# Designing an antibody against a Commensalibacter intestini bacteriocin

Target bacteriocin: MRNLLQNEVEEISGGSAATVFGNLGATIGNVVNQSFQRTYGYAPAQSAVGPATELGTGIGTIIDSITNPKLIPTAVNDMIQGISDIVGVSKANSALVASK

Starting antibody Fv, with heavy (HC) and light (LC) chains each numbered sequentially: VH: EVQLVESGGGLVQPGGSLRLSCATSGYTFTDYYIHWMRQAPGKGLEWVAGIDPEDGDTSHNQRFMDRFTISVDKSTSTAYMQMNSLRAEDTAVYYCARAGVENSGVGRFRLAVWGQGTLVTVSS VL: DIQMTQSPSSLSASVGDRVTITCRASQDIQYRLNWYQQKPGKAPKLLIYYTSTLQSGVPSRFSGSGSGTDYTLTISSLQPEDFATYYCQQFYYLPPTFGQGTKVEIK

Here is the predicted structure of the unmutated complex.
Amino acid sequence: MRNLLQNEVEEISGGSAATVFGNLGATIGNVVNQSFQRTYGYAPAQSAVGPATELGTGIGTIIDSITNPKLIPTAVNDMIQGISDIVGVSKANSALVASK
Amino acid sequence: EVQLVESGGGLVQPGGSLRLSCATSGYTFTDYYIHWMRQAPGKGLEWVAGIDPEDGDTSHNQRFMDRFTISVDKSTSTAYMQMNSLRAEDTAVYYCARAGVENSGVGRFRLAVWGQGTLVTVSS
Amino acid sequence: DIQMTQSPSSLSASVGDRVTITCRASQDIQYRLNWYQQKPGKAPKLLIYYTSTLQSGVPSRFSGSGSGTDYTLTISSLQPEDFATYYCQQFYYLPPTFGQGTKVEIK
């Protein structure tokens, strides 16, 4: 019975490094959105927050997998999904810029 | 084509039990988290439980964990929910739903694929 | 459990209207918010995940924004097929929890 040591009692993230790096990813994604707004004067077509959070969580999950190797496939999938979604965001935002 | 089909719903008296099934097809069963959701008539959605079919790890909404248990059968690509000690307030449409991404810690609650639901009515 | 409160509970709108639905969490959920659409007699459909990212196949008239405790779904030009009930879902804390829903009706 170790509720204080279970991240899932308070958070859904897979481990403590996954949570920290996921939150860093979300912050970076928000900064990317703000940078777009400052550069072009309008909001991006798609937000970077989701993909950056996915990638950050995957990176943190690799760290967590040191003590829980079961997490390795999850970490790899989160990173792949994050990268794929970043490409999608980049394409959507480039298309918006070109349309102006 | 990815499909989830719930079955096993019906009318049951208070205190009774039911076993719900979620038959899946069109994808690799063990690669995606499966969840059970419910929706009482005219009400919102409620998460009941989720399972990683690869190793059987479960997570449960504390409200239900004494009475509802979930499992999988890899050989038939089917998820189950055993519902015991049913009460009138358990009357709802029950859905199974699959995550939209493979084996994802952050994406496991991105519920992209849903079954059509099975109605459970608990009435004396 | 994290309470999710949607506003309004229902609204009436005409085709072409801009519709805004808000969702407030009882604690900071760090962008971990999804939006679902549900039509009568049907299962919910995922529209938006991670606050603002559109699910594949979802029309671009749907958009999401927000941070912290306050999140918004916007439909820029309402279409006949958009009359439905919309739910927000937080997934930062266990259990994931849903708002009570917002019904969008034809005027």

Every structure and effect on binding described here comes from computation, not experiment.

## Design 1

HC G107, in CDR-H3, has no steady contact with the target. What does G107->L do?

Result: Predicted affinity is lower, so the starting antibody remains the reference. The complex cannot be modelled reliably; perhaps the loop needs glycine's flexibility or small size.

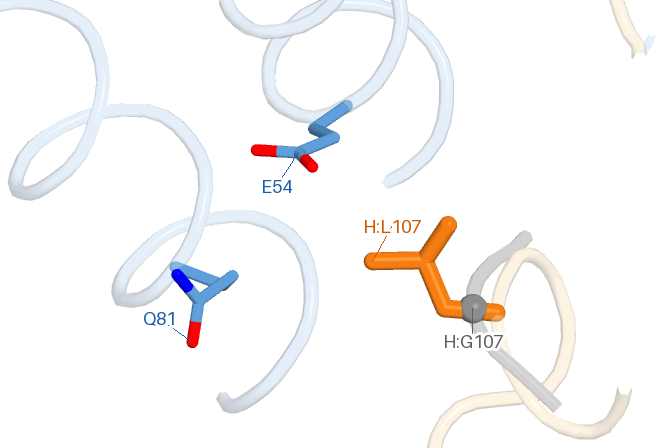
HC G107->L near target E54 and Q81, with the old side chain gray, the new one orange and target residues blue. Dashes in these pictures mark polar contacts in a single prediction; only those that persist from model to model count as bonds in the text.

## Design 2

HC S59 makes no lasting contact, while LC Y50 rests against target G50, T53 and E54. How does HC S59->N / LC Y50->Q fare?

Result: The modelled interaction gets stronger, and this becomes the reference. HC N59 also stays clear of the target, and LC Q50 touches only G50. A slimmer residue may suit this helix better, but neither mutation is tested alone.

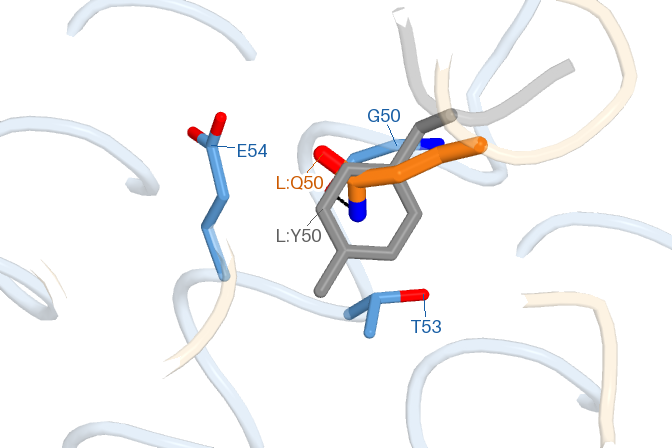
LC Y50->Q with target G50, T53 and E54.

## Design 3

HC V101 leans on target Q81. What follows from V101->S?

Result: The design is predicted to bind far more weakly. Serine loses Q81, and LC Y93 leaves target E10. Valine's branched, nonpolar side chain may both cover the helix and brace CDR-H3.

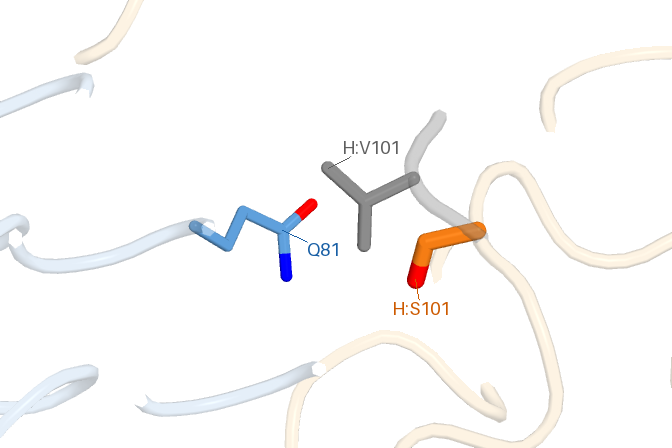
HC V101->S with target Q81.

## Design 4

LC Y31 lies against target A26, N30 and V49 and hydrogen-bonds to N30. What happens with Y31->W?

Result: Predicted affinity is much lower. Tryptophan keeps those neighbors and adds T27, but the hydrogen bond disappears, as does LC Y93's contact with target E10. Extra surface apparently cannot replace tyrosine's hydroxyl and fit.

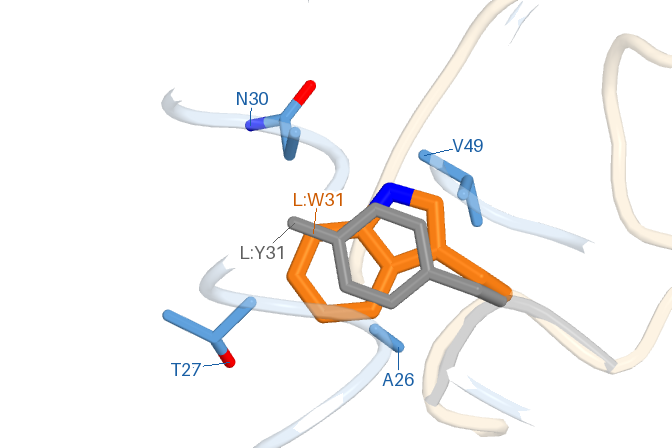
LC Y31->W with target A26, T27, N30 and V49.

## Design 5

HC D57 only grazes target K70, and LC T53 brushes target S47, G50 and P51. What is the effect of HC D57->N / LC T53->A?

Result: The pair is computed to be strongly unfavorable, with no dependable binding arrangement. Removing a negative charge near K70 could matter, though either mutation may be responsible.

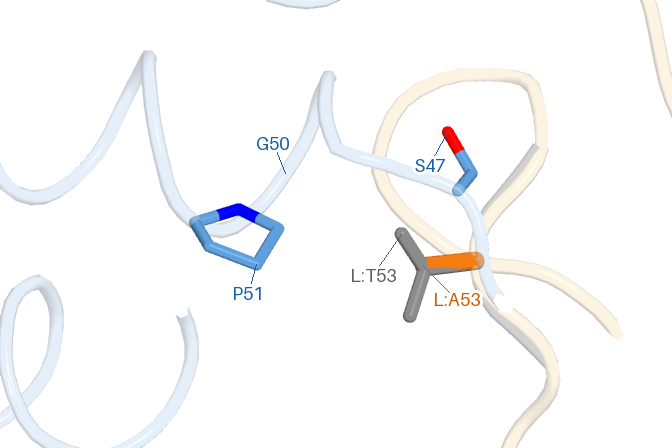
LC T53->A, overlaid on the earlier pose, with target S47, G50 and P51.

## Design 6

HC E102 has marginal contact with target N77, and LC S52 hydrogen-bonds to target S47. How does HC E102->Y / LC S52->N compare?

Result: This is expected to hurt greatly. The placement on the target is too uncertain for contacts to explain why.

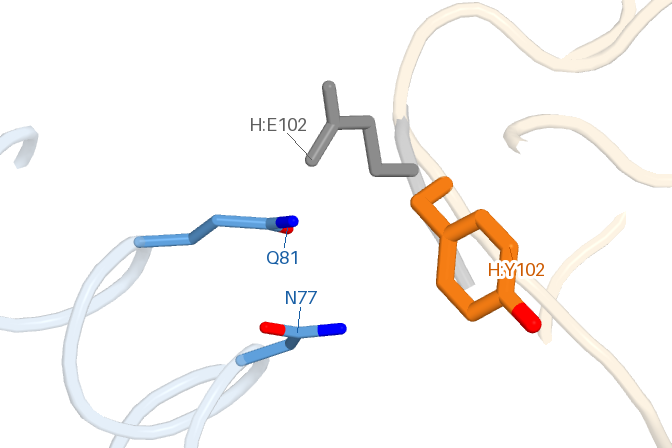
HC E102->Y, overlaid on the earlier pose, with target N77 and Q81.

## Design 7

LC Q50 touches target G50. What does Q50->I change?

Result: The antibody is predicted to bind more tightly and becomes the reference. Isoleucine reaches both G50 and T53, although HC V101 loses target Q81 and HC R110 loses its salt bridge to target E54. A compact nonpolar group probably suits the flat patch that glycine leaves on the helix.

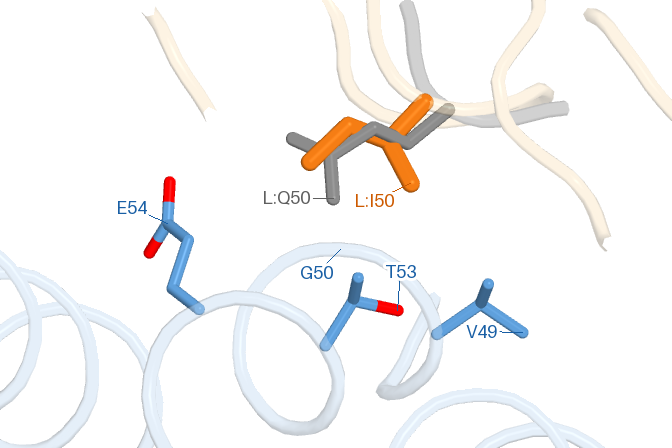
LC Q50->I with target V49, G50, T53 and E54.

## Design 8

LC R32 sits against target G22 and hydrogen-bonds to N23. What comes of R32->G?

Result: The modelled interaction gets much weaker. Glycine holds neither residue, and the antibody shifts. Some CDR-H3 contacts form, but the salt bridge from HC D57 to target K70 and the hydrogen bond from LC Y31 to target N30 break. Arginine's long, polar side chain likely anchors the arrangement.

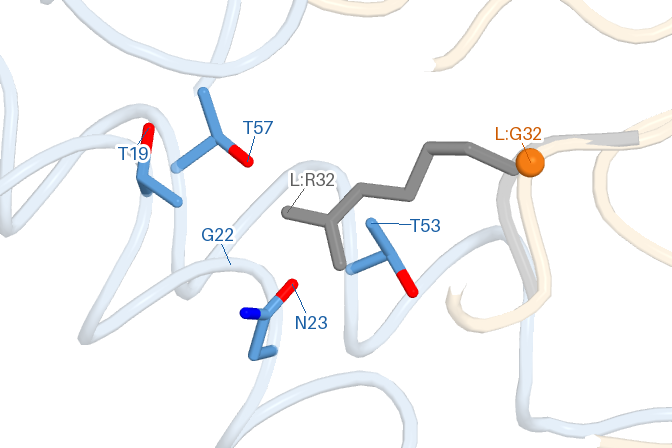
LC R32->G with target T19, G22, N23, T53 and T57.

## Design 9

LC Y92 contacts target E11, T19 and N23, hydrogen-bonds to E11 and N23, and pairs backbones with I12. How does Y92->M do?

Result: Predicted affinity is lower. Methionine retains the backbone pairing and touches E11, but lacks the other hydrogen bonds. The antibody moves, separating HC D55 and D57 from target K70. Tyrosine's ring and hydroxyl seem to link the target's loop and helix.

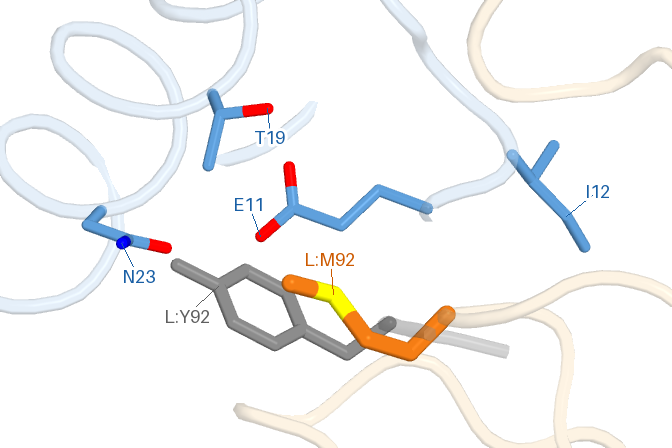
LC Y92->M with target E11, I12, T19 and N23.

## Design 10

LC Y93 lies along target V9 and E10. What does Y93->R bring?

Result: The mutation is computed to be unfavorable. Arginine forms a salt bridge with target E11, but neighboring LC Y92 loses its hydrogen bonds to target I12 and N23. An exposed charge pair may be poor compensation for disturbing the loop.

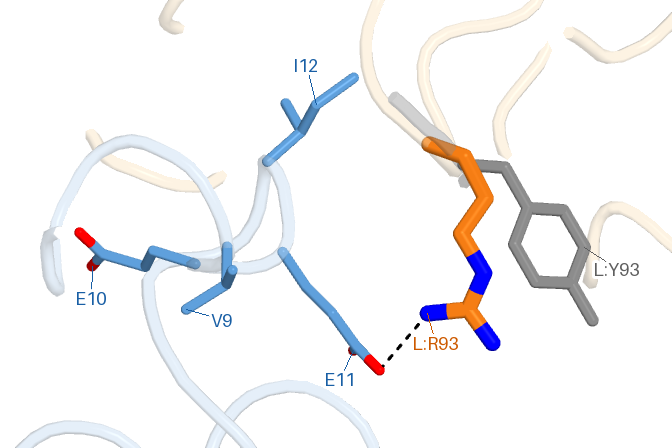
LC Y93->R with target V9, E10, E11 and I12.

## Design 11

LC L94 touches target E10 and I12 and shares a backbone hydrogen bond with E10. Where does L94->F lead?

Result: Predicted affinity is essentially unchanged, and the reference keeps leucine. Phenylalanine contacts only I12, suggesting that this position tolerates some variation.

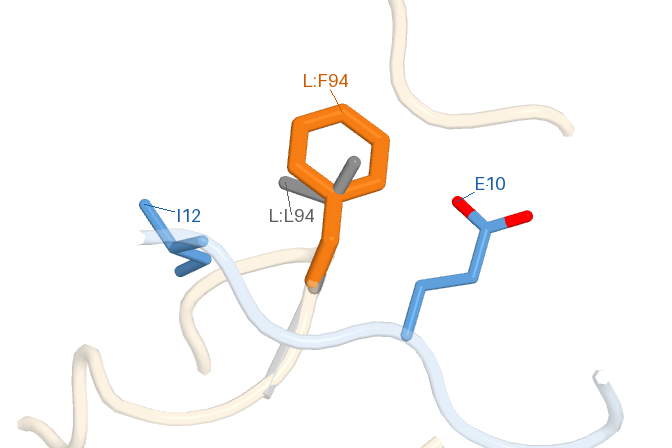
LC L94->F with target E10 and I12.

## Design 12

LC R32 engages target G22 and N23, while LC I50 covers target G50 and T53. What happens with LC R32->Y / LC I50->Y?

Result: Binding is predicted to be far weaker, and no trustworthy arrangement emerges. The starting antibody accommodates tyrosine at LC 50, so losing arginine or crowding the rings together may be the larger problem.

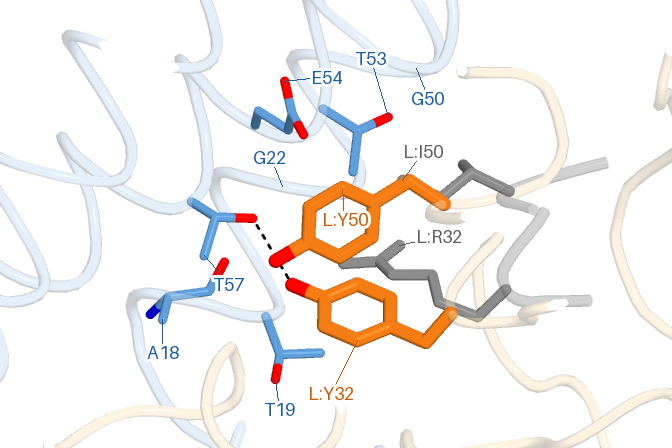
LC R32->Y / LC I50->Y with target A18, T19, G22, G50, T53, E54 and T57.

## Design 13

LC I50 meets target G50 and T53, LC Y92 spans target E11, I12, T19 and N23, and LC L94 touches target E10 and I12. How does LC I50->T / LC Y92->N / LC L94->F fare?

Result: The modelled interaction gets weaker. LC T50 keeps its neighbors and adds target V49, but LC N92 and F94 make no stable contact. Losing tyrosine is a plausible cause, given Design 9, though the effects cannot be separated.

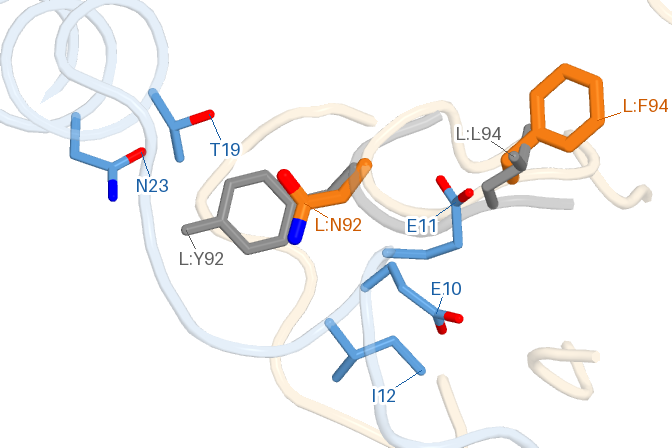
LC Y92->N / LC L94->F with target E10, E11, I12, T19 and N23.

## Design 14

LC F91 just brushes target I12. What does the added hydroxyl of F91->Y do?

Result: It is expected to hurt considerably. Tyrosine still only grazes I12, while LC L94 loses side-on contact with target E10 and LC P96 leaves I12. The hydroxyl may distort CDR-L3, but the contacts do not fully explain so large an effect.

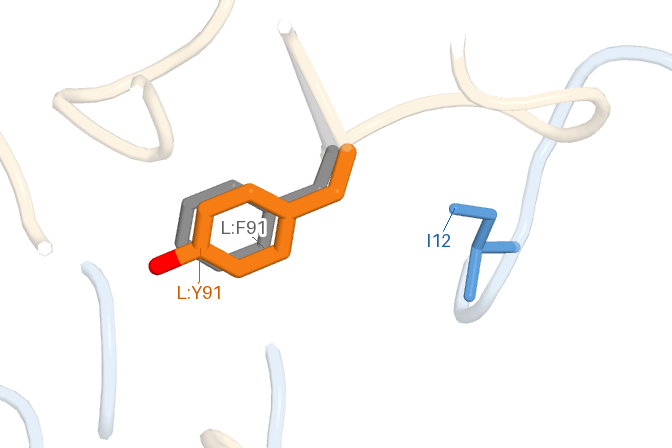
LC F91->Y with target I12.

## Design 15

LC Y31 still covers target A26, N30 and V49 and hydrogen-bonds to N30. What about Y31->L?

Result: The design is predicted to bind more weakly. Leucine hardly reaches these residues, and LC Y92 loses target N23. Together with Design 4, this suggests that tyrosine's length and hydroxyl both matter.

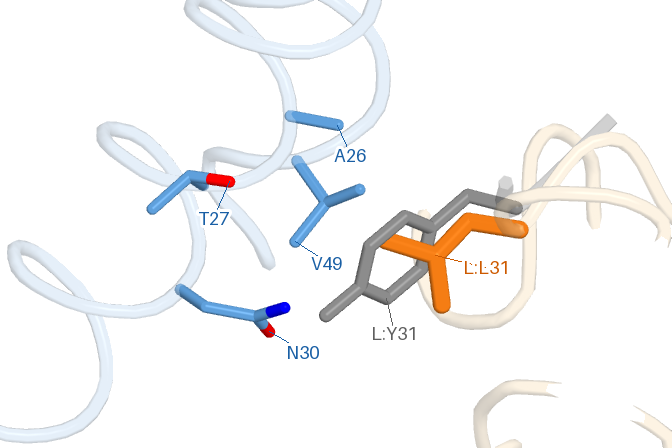
LC Y31->L with target A26, T27, N30 and V49.

## Design 16

HC G105 makes a backbone hydrogen bond to target D78, LC Q30 touches target N23, and LC L94 contacts target E10 and I12. What results from HC G105->Y / LC Q30->N / LC L94->D?

Result: Predicted affinity is higher, making this the reference. HC Y105 keeps the D78 bond, rests on target G14 and A18, and hydrogen-bonds to the backbone of target S13, G14 and G15. LC N30 hydrogen-bonds to target N23, while LC D94 bonds to target S13 and pairs backbones with E11. Elsewhere, HC D52 gains a salt bridge to target K70, and HC F109 leaves target I12. The glycine-rich loop's accessible backbone plausibly welcomes polar partners, but no single mutation can take the credit.

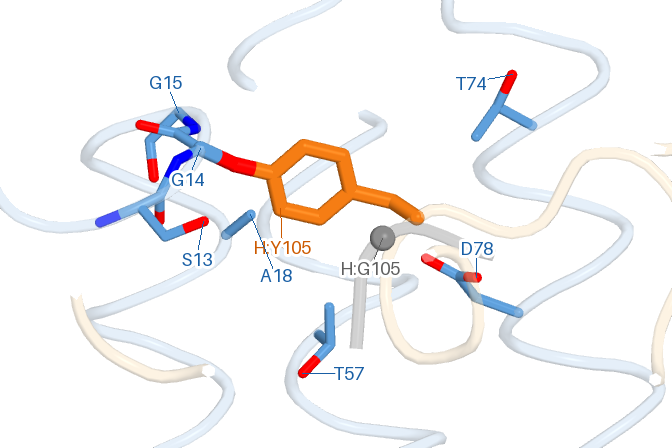
HC G105->Y with target S13, G14, G15, A18, T57, T74 and D78.

## What the target wants

Design 16 is the best overall, with a confidently modelled interface and much higher predicted affinity than the start. It carries HC S59->N / HC G105->Y / LC Q30->N / LC Y50->I / LC L94->D.

Final sequence: VH: EVQLVESGGGLVQPGGSLRLSCATSGYTFTDYYIHWMRQAPGKGLEWVAGIDPEDGDTNHNQRFMDRFTISVDKSTSTAYMQMNSLRAEDTAVYYCARAGVENSYVGRFRLAVWGQGTLVTVSS VL: DIQMTQSPSSLSASVGDRVTITCRASQDINYRLNWYQQKPGKAPKLLIYITSTLQSGVPSRFSGSGSGTDYTLTISSLQPEDFATYYCQQFYYDPPTFGQGTKVEIK

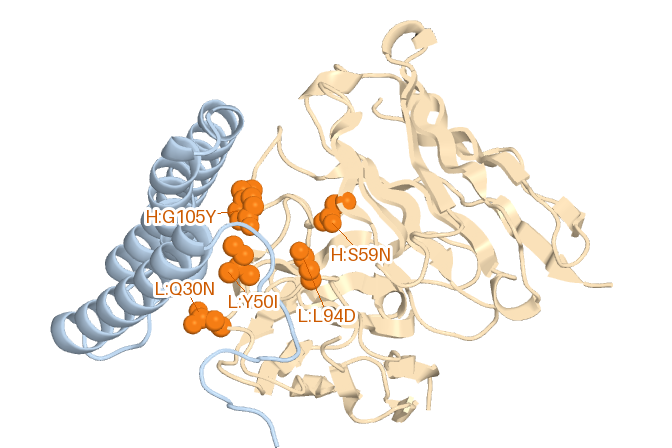
The final complex, with the target pale blue, the antibody pale orange and side chains that differ from the start as orange spheres.

Along the target's T19 to N30 stretch, the predictions favor long side chains that combine close contact with hydrogen bonding: tyrosine at LC 31 and 92, and arginine at LC 32. Compact nonpolar residues suit LC 50, over target G50 and T53, and HC 101, beside target Q81.

The target's E10 to G15 loop appears to prefer backbone pairing with CDR-L3 and tyrosine at LC 93. HC Y105, LC N30 and LC D94 are favored as a set. In the final model, HC D52, D55 and D57 surround target K70, HC R110 pairs with target E54, and CDR-H3 hydrogen-bonds to target D78, though these roles are not tested individually.

The predictions argue against leucine in place of HC G107, a hydroxyl on LC F91, shrinking HC V101 or LC R32, and trading the interface tyrosines at LC 31, 92 and 93 for more bulk, a nonpolar chain or a new salt bridge.